# Mutating a helical minibinder against an integrase

The target was an integrase, or possibly one domain of it, and the starting design was a minibinder of 65 residues.

Target sequence: MWVEQHKSGKVNFIERYKNPYTEKWSRVSVLMEKDTPRTRKEAQKQLEIKIANILSELESSEMLFTELFDQWWSFYKQEIKRSSIASLNGNIKEIKDDFGIGIKVSKIDPKYVQSYLDRLDCSRNKKERNKSMLNLAFDYAIDLGIIKDNPARRAKLPRVQKTLEDWKKVGQKYLEEDEIKLLLKELYRRPSTYRIGLLSEFMSLNGCRIGEAVGIEPHNVDYESNTLQLHGTYDHTNGYQKGEKTSPKTLASYRETVMTTREKEILEEMEFMNELEKNTNPRYKDMGFIFTTKNGVPLQTNSFNLALKKANERLETPIQKNLTSHIFRHTLVSRLAENNVPLKAIMDRVGHSDAKTTTQIYTHITKQMKSTVADVMEKY

Starting design: MRRRQILAIVLETIRLFLRRSRGRNRKRRRSGIRVFLKFVMRFGGDNPDLVRRFARLFFDVFFER

Predicted starting complex, target first:
């Protein structure tokens, strides 16, 4: 602390402090009437308080991004379903790893966020998801008073331009008639995959998701009126022994469908096999579901997908497409589109949860049909 | 007639099952036949192709184990 004469005739008591973030020296001062032992003691106290307040304010503005992101994630998990938490954990880790362990929230500006998005080497859908999560996390920081403006708000992703390769990729999301016939034939050939074949064919006729199908109970089926009530997804996040149906995410997830004769026969075949196992298999556990293993446990998505992959490898000419449970629903969409079923009617049957993919397949098929008409007329 | 076809399928299925299951647990054999007949009666109606599939599945489940 030192003293300087002030132009007013008073005395100015001055102290310096080091800014811990810039490492530069700054000054604070207190104006007093005279330089006396009493005023020196009072000035020292006031200067110490001023410095402590300044340093406290500087410290509160230096939160690390990883600290903010962890706090936001802990809060956001309370607002979303358990299955969504599991699917997003990887994205959370990737964002934190890319931003790094030292970046302060105050140093993240729109240019920083834009640069992050520009250097991502991943699918468009993943980029959009990461951008959305950054926006949520920085809005949370605004709510806490840590920042004033969201640095991710105006960040942009390039417009999607469709290419021939993109058009060919849509054609790989569903099975052609000969492909599904060969795949089902192979699944039905072996007793160990027969139940997988029944479930595959059922989804290709009904359009439900595998989680909806494995949740079907006998009371959902009306064999007289040929109606099937689809509701709830079997939740296996806590393991199959503790799995339970969850509430649907939206009211649109509850639907009633009219069954074809073959759908009805598939359910009858499953119930027959389940009743035989109940009476002959000591390991059979009657959980009250129709689409189960020989032990009565609902068929699991991972086991289903593995059985599809292995069956495809046994074909003389393996299908060059990504075979997952979703492909059967997409195949129904393609068949309905080829038969001029309106998109709204298709959506009502398969549900609205995958509207983007359903629309992509519908558009792909209708464009093919228009091209065929032009080709025929060109030859006249 | 379809009823004659279904009766023929059922009788042949039971005949082959009893022959192939000789020496197997008698209670299990009877339970298997009972379940097969129950489902033919309930769902087999005028559908011989479904009854043939039930017969195939009956053998696959009982003997595959």
């Amino acid at each position: 602390m030192w003293v300087e004469q002030h132009k007013s005739g008073k005395v100015n008591f001055i102290e310096r402090y080091k800014n811990p973030y810039t490492e530069k020296w700054s000054r604070v001062s207190v104006l007093m009437e005279k330089d006396t032992p009493r005023t020196r003691k009072e000035a020292q106290k006031q200067l110490e308080i001023k410095i402590a307040n300044i340093l406290s304010e500087l410290e509160s503005s230096e939160m690390l991004f990883t600290e903010l992101f962890d706090q936001w994630w802990s809060f956001y998990k309370q607002e979303i379903k358990r299955s969504s938490i599991a699917s997003l954990n990887g994205n959370i880790k990737e964002i934190k790893d890319d931003f790094g362990i030292g970046i302060k929230v105050s140093k993240i500006d729109p240019k920083y966020v834009q640069s992050y998005l520009d250097r991502l080497d991943c699918s468009r859908n993943k980029k959009e998801r990461n951008k959305s999560m950054l926006n949520l996390a920085f809005d949370y920081a605004i709510d806490l008073g840590i920042i004033k403006d969201n640095p991710a708000r105006r960040a942009k992703l390039p417009r999607v331009q469709k290419t021939l390769e993109d058009w060919k990729k849509v054609g790989q999301k569903y099975l052609e008639e000969d492909e599904i016939k060969l795949l089902l034939k192979e699944l039905y050939r072996r007793p160990s995959t027969y139940r997988i074949g029944l479930l595959s064919e059922f989804m290709s006729l009904n359009g439900c998701r595998i989680g909806e199908a494995v949740g079907i109970e006998p009371h959902n089926v009306d064999y007289e009126s040929n109606t099937l009530q689809l509701h709830g997804t079997y939740d296996h996040t806590n393991g199959y022994q503790k799995g339970e149906k969850t509430s649907p995410k939206t009211l649109a997830s509850y639907r009633e469908t009219v069954m074809t004769t073959r759908e009805k026969e598939i359910l009858e075949e499953m119930e027959f096999m389940n009743e035989l196992e109940k009476n002959t298999n000591p390991r059979y556990k009657d959980m009250g579901f129709i689409f189960t293993t020989k032990n009565g446990v609902p068929l699991q998505t991972n086991s289903f997908n593995l059985a599809l992959k292995k069956a495809n490898e046994r074909l003389e000419t393996p299908i060059q497409k990504n075979l997952t449970s979703h492909i059967f629903r997409h195949t129904l969409v393609s068949r309905l589109a080829e038969n001029n079923v309106p998109l709204k009617a298709i959506m009502d049957r398969v549900g609205h949860s995958d509207a983007k993919t359903t629309t992509q397949i519908y558009t792909h098929i209708t464009k093919q049909m228009k091209s065929t008409v032009a080709d025929v007329m060109e030859k006249y | 007639m379809r009823r004659r076809q279904i009766l023929a399928i059922v009788l042949e299925t039971i005949r082959l099952f009893l022959r192939r299951s000789r020496g197997r647990n008698r209670k299990r054999r009877r339970s298997g036949i009972r379940v097969f007949l129950k489902f033919v009666m309930r769902f087999g109606g005028d559908n011989p192709d479904l009854v043939r599939r039930f017969a195939r599945l009956f053998f696959d489940v009982f003997f595959e184990r």

The binder's second and third helices lay against the target helix that runs from Glu265 to Leu276. Hydrophobic binder side chains gathered around the target's Phe272 and Leu276, while binder Arg53 formed salt bridges with target Glu265 and Glu269. All structures here were computed, and every statement about binding rests on a prediction rather than a measurement.

## Round 1: F54R and F58L

Binder Phe54 and Phe58, both in helix 3, flanked target Phe272. Phe54 also touched Glu268 and Glu269, and Phe58 reached Leu276. Predicted binding was far weaker with the mutations, and no reliable pose emerged. Placing a charge against an aromatic ring was a plausible cause, although this round could not separate the two changes.

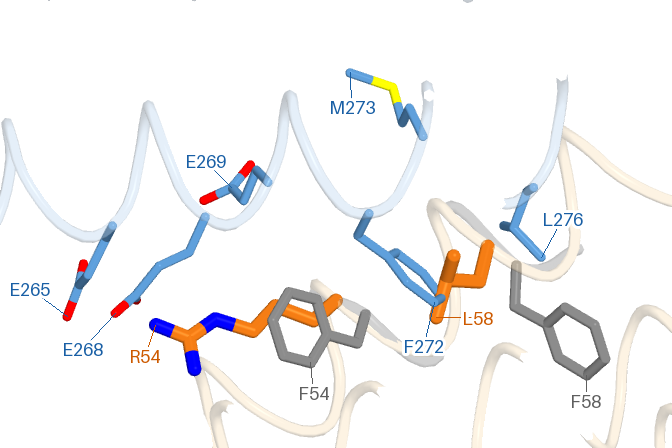
F54R and F58L overlaid on the earlier pose near target Phe272 and Leu276, with old side chains gray, new ones orange and target residues blue. In every panel, a dashed line is a polar contact in that particular model; the description keeps to bonds found in a majority of the models.

## Round 2: V35H and N47T

In helix 2, binder Val35 rested against target Phe272, Glu275, Leu276 and Asn279, while loop residue Asn47 hydrogen-bonded to target Glu265. The pair was expected to reduce affinity sharply. The binder could not be placed with confidence, perhaps because polar histidine suited the hydrophobic patch poorly or threonine was too short to keep the hydrogen bond.

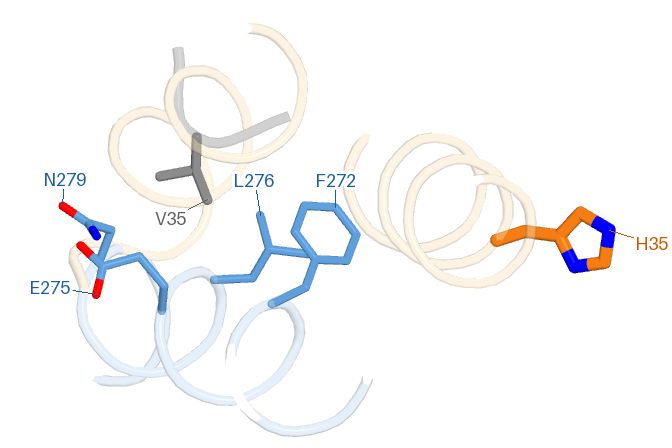
V35H overlaid on the earlier pose beside target Phe272, Glu275, Leu276 and Asn279.

## Round 3: F36I and L50F

Binder Phe36, in helix 2, touched target Phe272, and Leu50, in helix 3, lay against Glu265. This variant came out far behind in the prediction, with no dependable binding mode. Removing one ring and adding another elsewhere may have upset the fit of the helices.

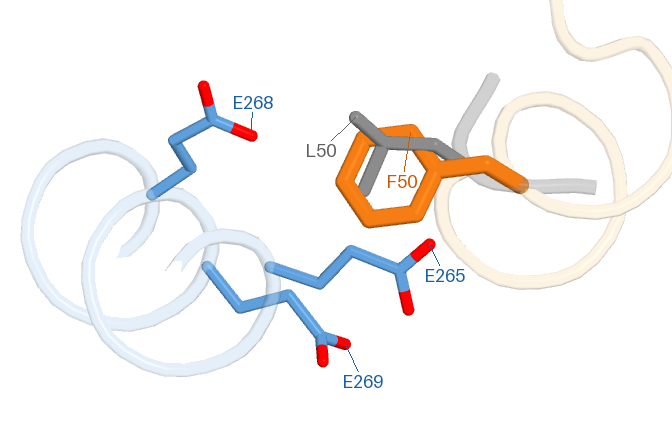
L50F near target Glu265, Glu268 and Glu269.

## Round 4: L57F and V61L

Both mutations enlarged helix 3 residues. Binder Leu57 sat among target Tyr194, Glu269, Phe272 and Met273, and Val61 met Met273, Leu276 and Glu277. Together they were predicted to impair binding severely. The pose became uncertain, suggesting that this closely fitted surface lacked room for one or both larger side chains.

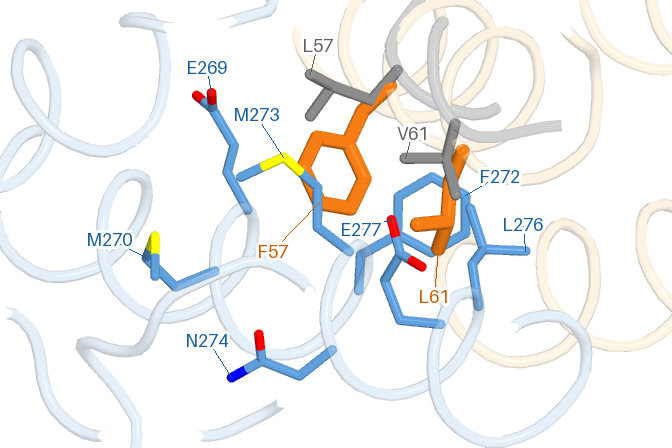
L57F and V61L overlaid on the earlier pose near target Phe272, Met273, Leu276 and Glu277.

## Round 5: R28V and V35I

In helix 2, binder Arg28 leaned on target Thr280, and Val35 occupied the patch around Phe272 and Leu276. Predicted binding was stronger, and the variant became the best design so far.

Ile35 kept the same partners, whereas Val28 only grazed Asn279 and Thr280. Elsewhere, binder Asp60 and Glu64 gained contact with target Pro191, and Phe62 with Thr280. Isoleucine may have filled the patch more fully while retaining valine's branched shape, but neither mutation was tested alone.

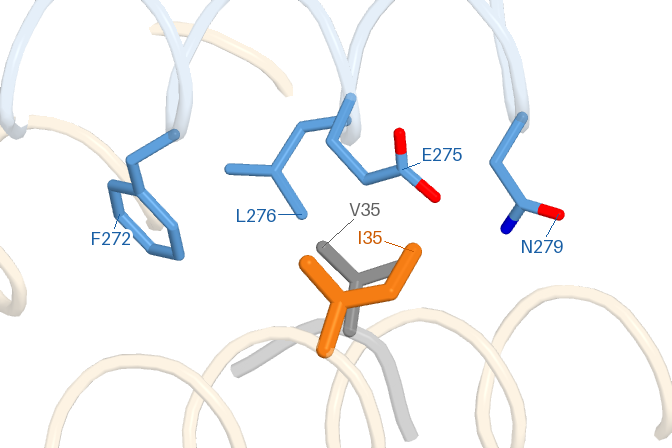
V35I beside target Phe272, Glu275, Leu276 and Asn279.

## Round 6: I35M and N47S

These mutations replaced binder Ile35, on the Phe272 patch, and Asn47, the hydrogen-bond partner of target Glu265. The variant fell far behind the best design so far in the prediction. No trustworthy pose remained. Flexible methionine may have fitted less snugly, or serine may have fallen short of the glutamate.

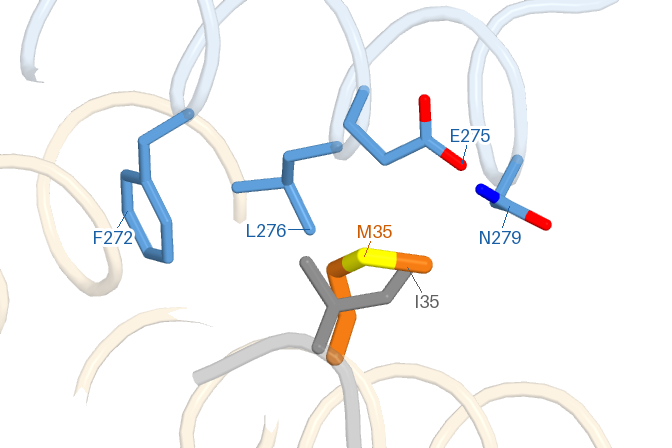
I35M near target Phe272, Glu275, Leu276 and Asn279.

## Round 7: I35M and F39Y

The mutation of binder Ile35, on the Phe272 patch, was now paired with one at Phe39, which lay one turn along against target Glu271, Phe272 and Glu275. Expected affinity dropped steeply. Met35 lost contact with Asn279, and Tyr39 with Glu275. Methionine's presence in both this round and the previous one cast suspicion on it, although the added hydroxyl could also have disturbed packing.

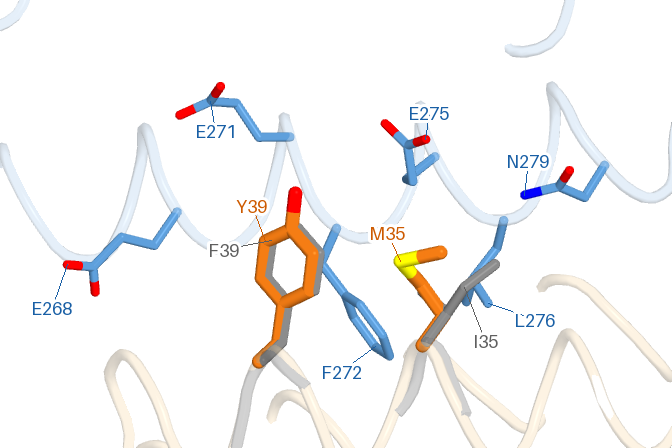
I35M and F39Y near target Glu271, Phe272, Glu275 and Asn279.

## Round 8: F36Y and R65N

Binder Phe36 touched target Phe272, and the terminal Arg65 formed a salt bridge with Glu277 and a hydrogen bond with Thr280. Predicted binding was weaker. Tyr36 still met Phe272, and Asn65 hydrogen-bonded to both of arginine's partners, but the salt bridge disappeared, as did binder Asp60's contact with Pro191. Either those losses or the new hydroxyl could have contributed.

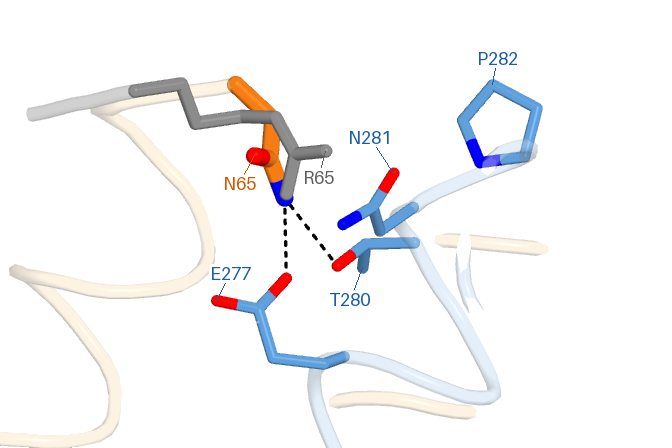
R65N beside target Glu277 and Thr280.

## Round 9: F43Y and R56E

Binder Phe43, in helix 2, contacted target Tyr223 and Glu268. Arg56, in helix 3, hydrogen-bonded to the backbone of Tyr188 and rested against Tyr194. The mutations were predicted to impair binding greatly. Tyr43 retained only Glu268, Glu56 made no lasting contact, and binder Asp60 left Pro191. Glutamate cannot donate arginine's hydrogen bond, which probably explained part of the decline.

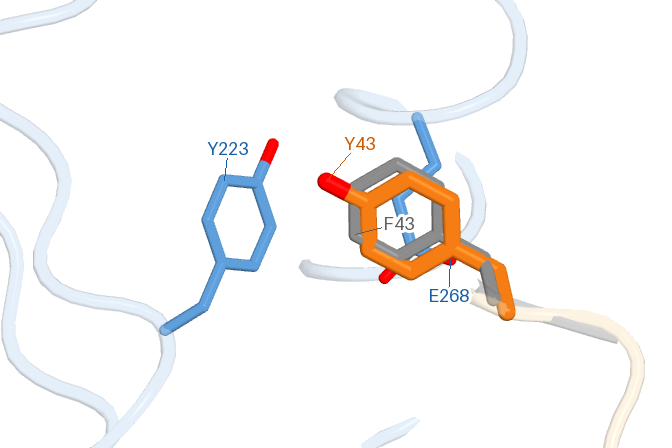
F43Y beside target Tyr223 and Glu268.

## Round 10: S31V and R56E

Binder Ser31, in helix 2, only brushed target Asn279, while Arg56 held Tyr188 and Tyr194. This combination came out far behind in the prediction. Val31 made fuller contact with Asn279, but Glu56 again disengaged and Asp60 again lost Pro191. The repeated pattern implicated R56E, suggesting that arginine anchored this edge of the interface.

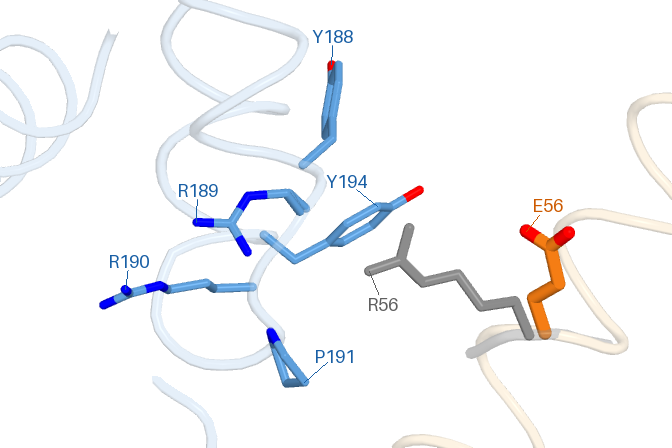
R56E near target Tyr188, Pro191 and Tyr194.

## Round 11: R26P and F58L

Binder Arg26, at the start of helix 2, had no persistent target contact, whereas Phe58 touched Phe272 and Leu276. The mutations were expected to enhance affinity, and were carried forward in the new best design so far.

Leu58 kept both partners and Pro26 stayed clear of the target, so the contacts did not explain the gain. Proline may have stabilized the start of the helix, or leucine may have fitted more comfortably. Leucine's acceptance here also made F54R the likelier problem in round 1.

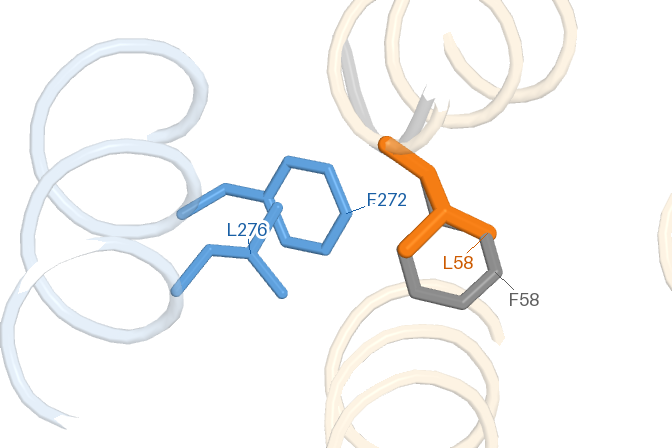
F58L beside target Phe272 and Leu276.

## Round 12: E64T and R65Q

In the binder's tail, Glu64 touched target Pro191, and Arg65 bonded to Glu277 and Thr280. Predicted binding was essentially unchanged, and the mutations were not kept. Thr64 merely skimmed Pro191, and Gln65 made only glancing contact with Glu277 and Lys294. The salt bridge thus appeared dispensable, shifting suspicion in round 8 toward F36Y or asparagine specifically.

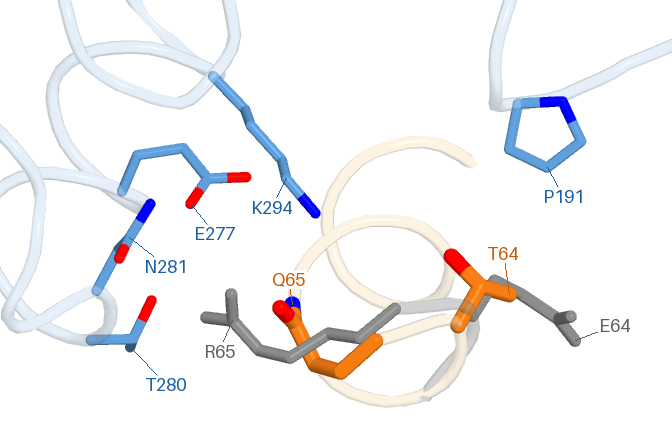
E64T and R65Q near target Pro191, Glu277, Thr280 and Lys294.

## Round 13: L18K and N25K

Neither binder Leu18, in helix 1, nor Asn25, in the following loop, touched the target consistently. Predicted binding was much weaker, and the model found no convincing pose. Interface contacts offered no explanation, but extra lysines in an arginine-rich stretch may have destabilized the binder's fold.

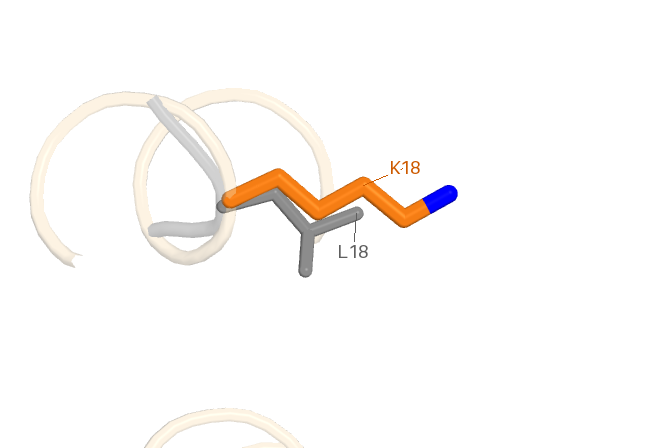
L18K overlaid on the earlier pose, with no target residue close enough to draw.

## Round 14: I6V and F39L

Binder Ile6, in helix 1, lay away from the interface, while Phe39 covered target Glu271, Phe272 and Glu275. The pair was expected to reduce affinity heavily. No pose could be assigned with confidence. Loss of the ring at position 39 was a plausible cause, though valine could also have loosened the binder's core.

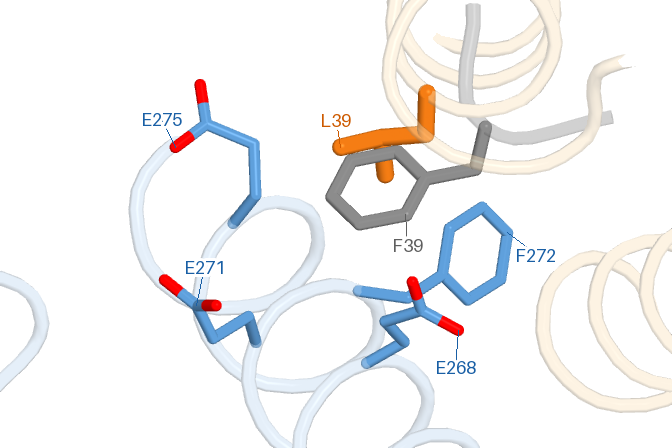
F39L near target Glu268, Glu271, Phe272 and Glu275.

## The final design and what the target favored

The best design overall came from round 11 and carried R26P, R28V, V35I and F58L. It had a confidently modelled interface and stronger predicted binding than the start.

Final design: MRRRQILAIVLETIRLFLRRSRGRNPKVRRSGIRIFLKFVMRFGGDNPDLVRRFARLLFDVFFER

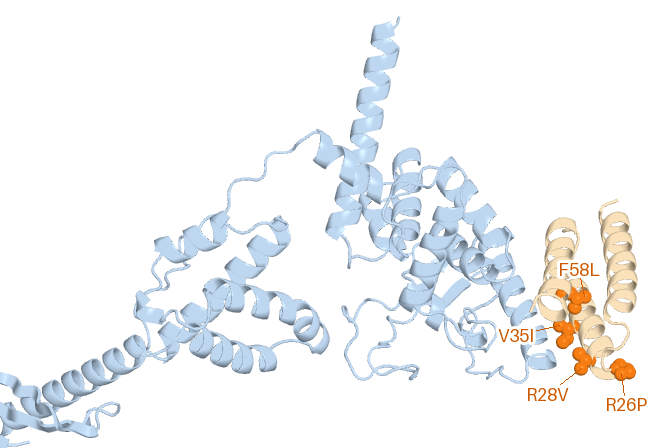
The final complex, with the target pale blue, the binder pale orange and side chains that differ from the start as orange spheres.

Because mutations came in pairs, preferences at single positions remained inferences. The predictions favored a close hydrophobic fit around target Phe272 and Leu276, with binder phenylalanines at 36, 39 and 54, branched Ile35, leucines at 57 and 58, and compact Val61. At the rim, they favored keeping binder Arg56 to bond with the Tyr188 backbone, and Asn47 to bond with Glu265. Binder Arg53 complemented Glu265 and Glu269 but was never varied, while the tail tolerated neutral polar replacements.

The predictions argued against adding charge or polarity to the hydrophobic center, methionine at 35, extra bulk at 50, 57 and 61, and glutamate at 56. They also cautioned against treating residues outside the interface as free to change.